The target is a transposase IS200-like domain-containing protein.

Target sequence: MREPLAYFLTWRTFGTWLHGDDRGSVDRKHKTFGSPLLSPEPAFVQRNRNRMSGPAVVLNQRQRHLVDAAIRERCRHAGWVLLALNVRTNHVHAVVAASEPAEQVMVSLKAWATRRLRDDGVAAGKIWARHGSTRYIWDEAGLENTCLYVTDLQDDPPA

Starting minibinder: MLKAILLALKLLYKQLKRAAKKKGKEKLVPKSIDFEKYTDKKSMKKAFAELSSIAKKIGGVPSQLGKNLKDVMKQLNK

Predicted complex (target, then binder):
């Protein structure tokens, strides 16, 4: 049975959406949901926002450093090789070589990041969106291209 | 484990070359690496230590590159 070289993992903070780049689009069913398109009325749009549980989560610079450190710590702890990592204000990209299933790896990284943020005083409530993307990387060219993409997204925005 | 770490070595070397090129310091980075020589943790530790040293000499490399080099070295020490 063929094994992938690594996993490309992407997940976002609670209440945020990824826009505008190849891997950051979360448009799978947005056209069918079409909240802005299906509801020209402000009241409908407002009701959908009010159904979101809690405020949208945007990571500040300290929080992004803590998430970065937690992910690195978990990979070292589990014997996973972290090949690329980029923690942004509203999402995380990670490339990880591991023998465990990709979904299990992603869930574990989210949990360790959450714990580190809680320890730093982040209030109770959801931090991460419920799902994410797990993709398999099958060859070295794909791995290099993916890691370049993750790395070239810049480590942090200005303060 | 060692297979994944060799993969990391290849990737981090390429990233380091790219960073050096952006800084006009390509000569600090080996022109090529014979990756087939790296068959055990000891030789891989030396390779990552050399890449880490080069990253410091280049200066201003992406922080993730330096962190990734350190992380793999820590894993090799386990």

Every structure and binding effect described here is computed rather than measured.

The binder bearing L7->R, R18->Y and Q64->I is predicted to engage the target far less tightly than the starting design, our initial template. In the template, binder L7 rests against target L5, E140 and L143, binder R18 forms a salt bridge with target E144, and binder Q64 hydrogen-bonds to target D68 and R72. The variant cannot be placed reliably, so its contacts are unknown.

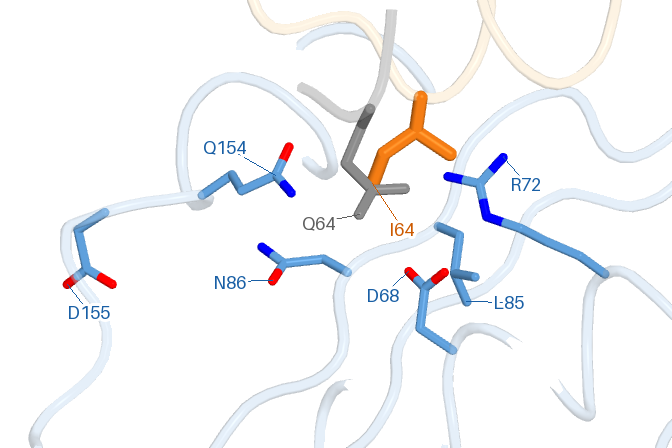
Q64->I near target D68 and R72, with the old side chain gray, the new one orange and target residues blue. Only one of the repeated predictions is pictured each time, with dashes for its possible hydrogen bonds; a bond that most other predictions lack is treated as absent in the text.

The Q64->D, N68->W, K74->V variant is expected to bind far less avidly than the template. Binder Q64 and N68 originally hydrogen-bond to target R72, and binder K74 lies against target R76. No dependable arrangement emerges, though an aspartate near target D68 and a bulky tryptophan are both plausible liabilities.

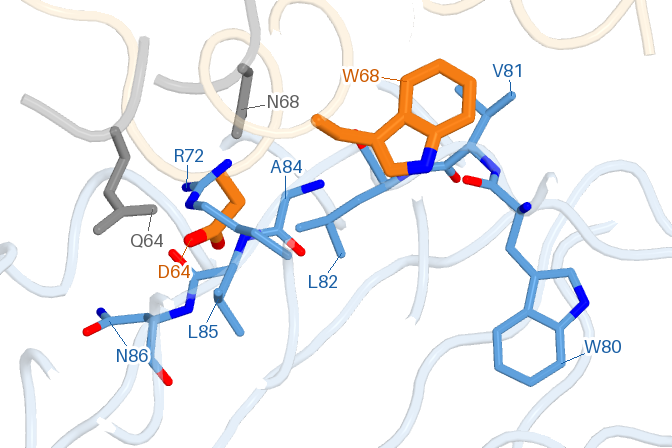
Q64->D and N68->W laid onto the template's pose, near target R72 and L82.

With M1->I, R18->A and Q64->H, predicted binding is greatly diminished. Binder I1 only grazes target G79, where methionine sat snugly, and binder A18 gives up target E144 and L148. Binder H64 meets target T151 and Q154 instead of D68 and R72. Any of these changes could contribute.

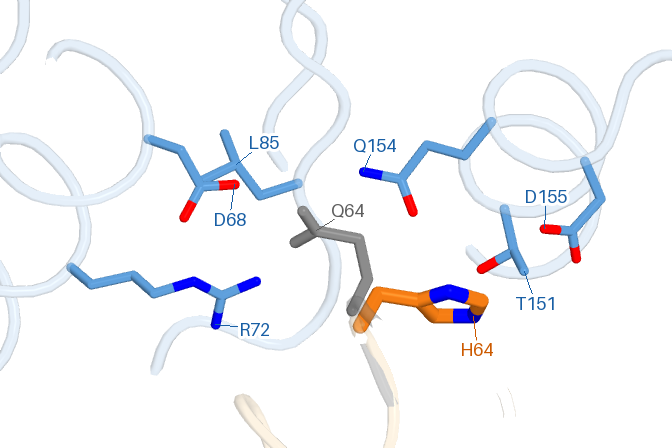
Q64->H among target D68, R72, T151 and Q154.

With R18->Y alone, the binder's modelled hold on the target is weaker. Tyrosine still touches target L148 but has no charge to pair with target E144. Binder K74 and K78 also lose contacts with target R76, so the cost may not be purely local.

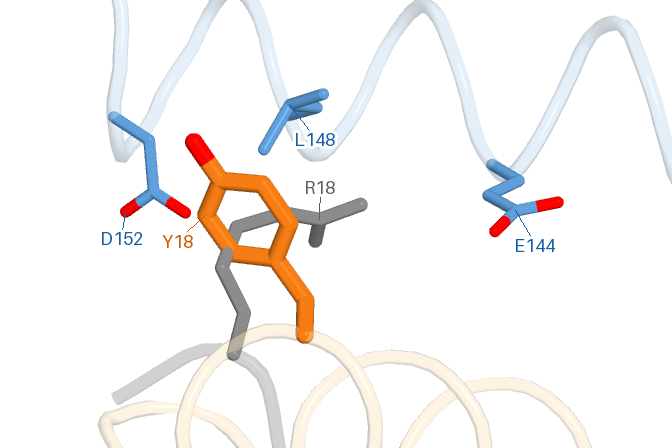
R18->Y beside target E144 and L148.

Next is K27->G, which yields a tighter predicted binder than the template. Neither residue at this loop position keeps steady contact with the target, so the contacts do not explain the gain. This variant becomes the template.

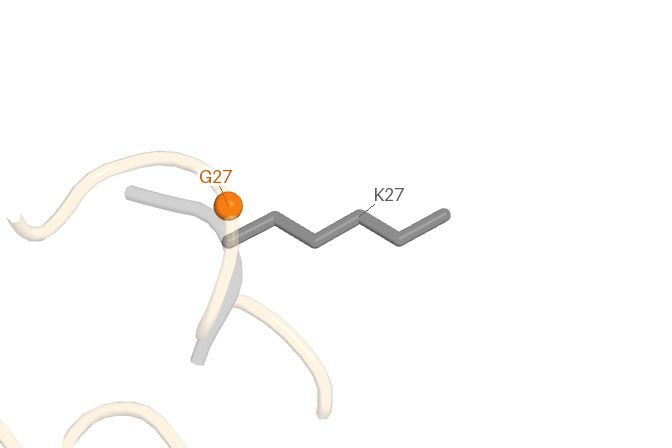
K27->G, with no target residue close enough to draw.

Together, Q64->H, K67->E and K74->N appear to impair predicted binding severely. Binder H64 keeps target Q154, which the current template's glutamine also reaches, but loses the hydrogen bonds to target D68 and R72. Reversing the charge at binder position 67 removes the salt bridge to target D68, and binder N74 scarcely reaches target R76. This thinned polar network may account for the drop.

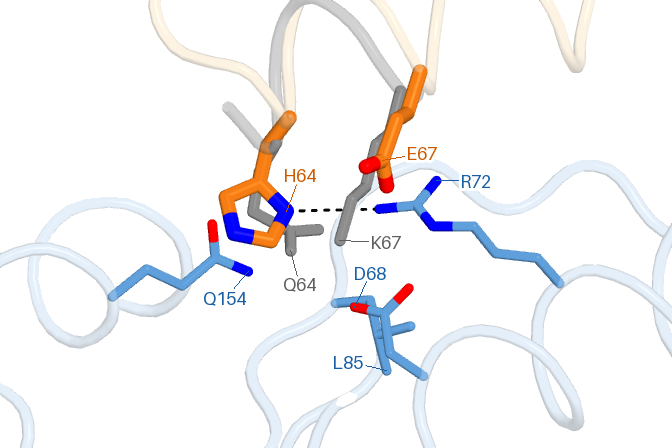
Q64->H and K67->E near target D68, R72 and Q154.

The binder bearing F48->Q, Q64->S and Q75->H is expected to engage the target more tightly than the template does. Binder H75 preserves the hydrogen bond to the backbone of target W80 while leaning on target G79 instead of R76. Binder S64 merely brushes target R72, and binder position 48 has no lasting contact before or after. The gain comes despite losing the hydrogen bonds of binder Q64 and the salt bridge of binder R18. No single substitution can be credited, and all three enter the template.

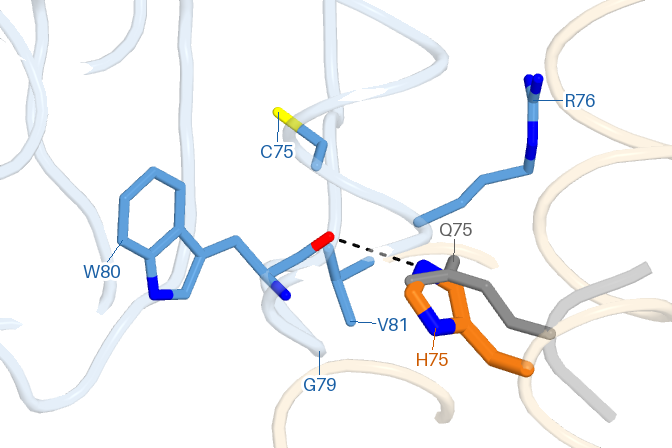
Q75->H beside target R76, G79 and W80.

The L11->I variant is predicted to bind about as well as the template, which keeps its leucine. Isoleucine lets go of target L83 but stays against L143, E144 and C147, suggesting that a similarly sized hydrophobic side chain can serve here.

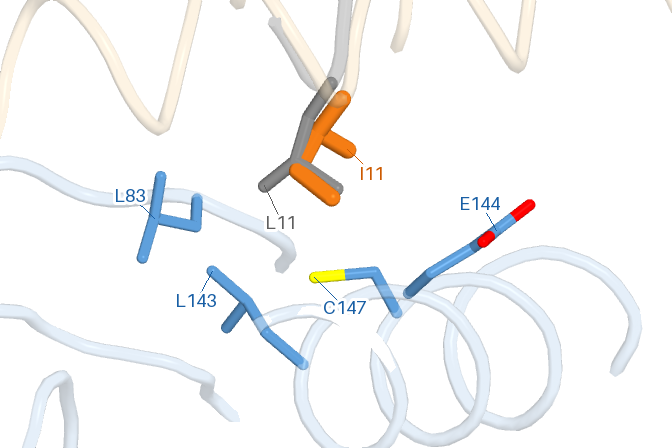
L11->I among target L83, L143, E144 and C147.

With L11->M, K14->D and D71->E, computed binding is sharply diminished. In the template, binder L11 fills a largely hydrophobic patch, binder K14 pairs with target E144, and binder D71 pairs with target R72 and R76. The variant's placement is uncertain, but repulsion between binder D14 and target E144 is a reasonable suspect.

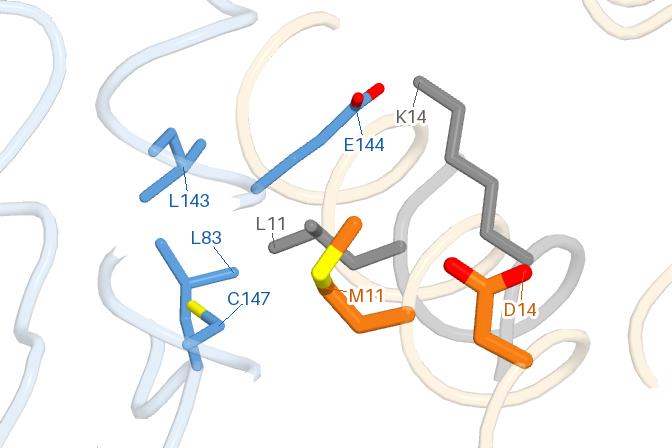
L11->M and K14->D near target L143, E144 and C147.

In the G66->K, N68->E, D71->K variant, the predicted hold is much weaker, and no trustworthy bound structure results. Binder G66 has no steady contact to lose, whereas binder N68 hydrogen-bonds to target R72. Lysine at binder position 71 would face target R72 and R76, probably turning attraction into repulsion.

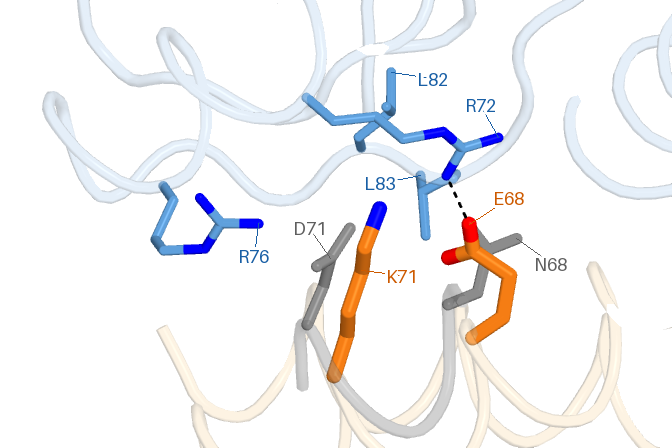
D71->K and N68->E near target R72 and R76.

Combining K3->A, A8->V and H75->Y gives a far looser binder in the prediction. Binder A3 loses a faint touch on target L5, and binder V8 settles against target L83. Binder Y75 keeps the backbone hydrogen bond but moves from target G79 onto W80 and V81. New polar contacts even form with target T151 and D155, so the contacts offer no clear explanation.

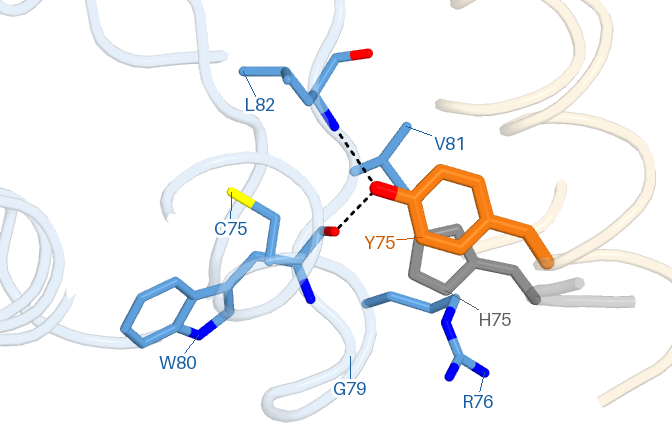
H75->Y beside target G79, W80 and V81.

I5->M appears to impair modelled binding. Methionine presses against target V81, which isoleucine only skims in the template, and binder H75 gains contact with target R76. These additions do not explain the loss, and they show that more contact need not mean a better design.

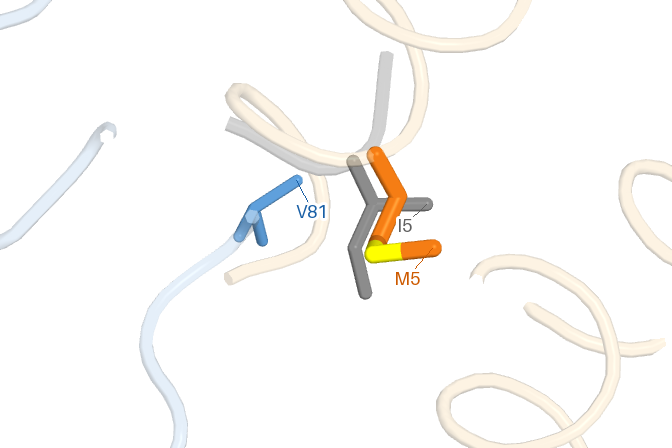
I5->M beside target V81.

The binder bearing L7->F, L11->A and K74->E is predicted to engage the target far less tightly than the template. Binder F7 keeps leucine's partners, and binder E74 replaces a like-charge encounter with a salt bridge to target R76. Binder A11, however, retains only target C147, abandoning L83, L143 and E144. That lost packing plausibly outweighs the new charge pair.

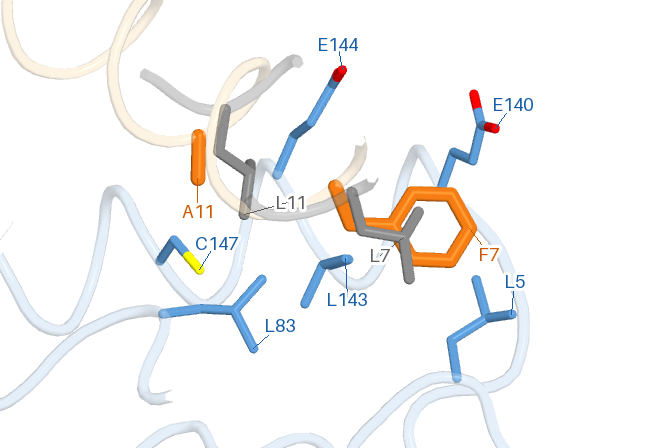
L7->F and L11->A near target L5, L83, L143 and C147.

The K3->E, L11->N, S64->E variant is predicted to bind less avidly than the template. Binder E3 loses a marginal contact, while binder E64 gains hydrogen bonds to target T151 and the backbone of target L85. Binder N11 keeps target C147 and hydrogen-bonds to the backbone of target L83, but leaves L143 and E144. Polar contacts may be poor compensation for leucine's hydrophobic bulk.

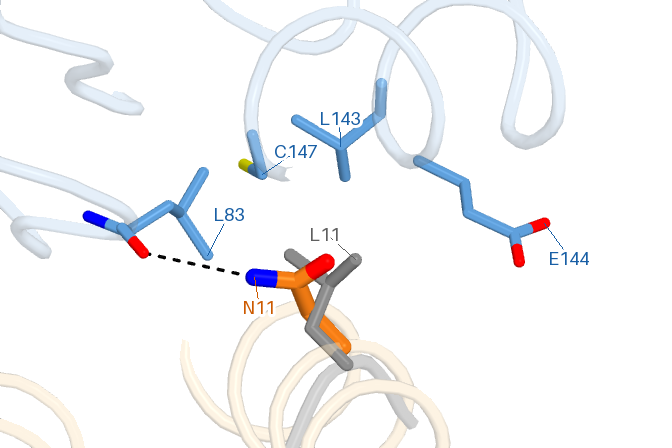
L11->N among target L83, L143, E144 and C147.

With L11->I, K14->L and S64->V, predicted binding is greatly diminished, and the binder sits differently. Binder I11 retains only target L143, binder L14 trades target E144 for L5 and A97, and binder V64 grazes target E140 rather than R72. Since L11->I is tolerated alone, suspicion falls on the other substitutions or the combination, particularly the lost salt bridge of binder K14.

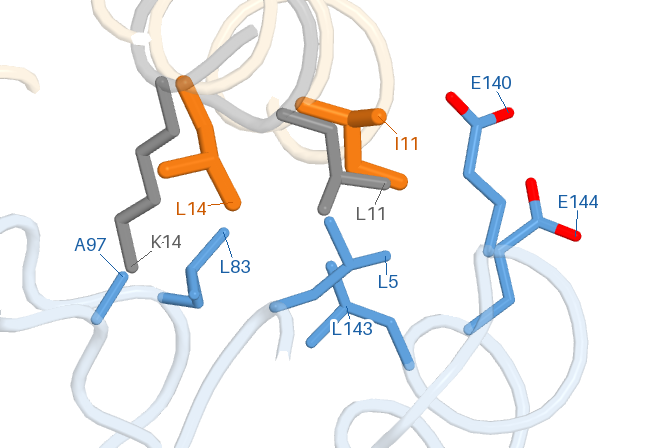
L11->I and K14->L near target L5, A97, L143 and E144, with the old binder laid onto the new pose.

In the L7->Y variant, the computed hold is weaker. Tyrosine meets target L5, E140 and L143 just as leucine does, so the contacts leave the result unexplained. Perhaps a rigid aromatic ring fits this surface less comfortably.

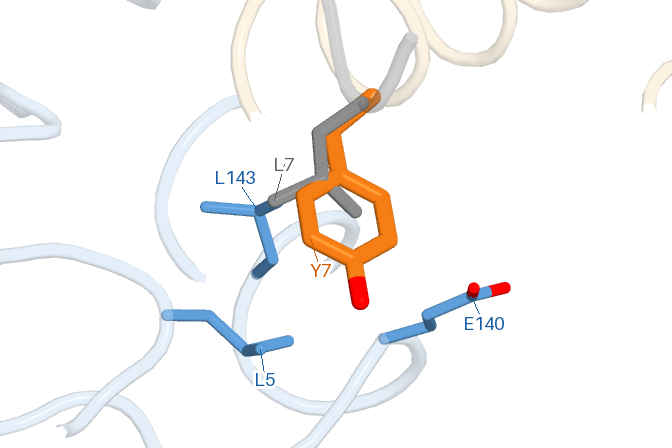
L7->Y beside target L5, E140 and L143.

The best design overall carries K27->G, F48->Q, Q64->S and Q75->H. It is predicted to bind far better than the starting design, with a confidently modelled interface.

Final sequence: MLKAILLALKLLYKQLKRAAKKKGKEGLVPKSIDFEKYTDKKSMKKAQAELSSIAKKIGGVPSSLGKNLKDVMKHLNK

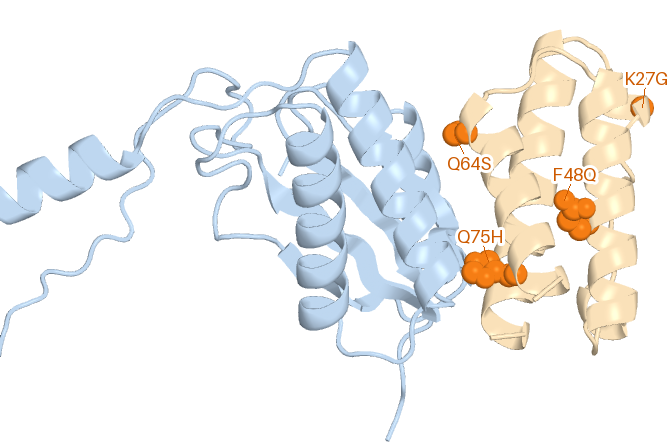
The final complex, with the target pale blue, the binder pale orange and side chains that differ from the start as orange spheres.

The predictions favor a binder whose first helix presents hydrophobic side chains flanked by positive charges. Binder A4 covers target V81, leucine at binder position 7 meets target L5 and L143, and leucine or isoleucine at position 11 meets target L143 and C147. Binder K10 and K14 pair with target E140 and E144, while binder R18 rests on target L148. On the third helix, the favored design pairs binder K67 with target D68, offers binder N68 to target R72, and sets acidic binder D71 against target R72 and R76. Binder H75 hydrogen-bonds to the backbone of target W80 and joins binder M1 against target G79. Away from the interface, glycine is preferred to lysine at binder position 27.

Single substitutions argue against tyrosine at binder positions 7 and 18 and methionine at 5. Less directly, the combined variants argue against a small or polar residue at binder position 11, removing the positive charge at 14, and reversing the charges at 67 or 71.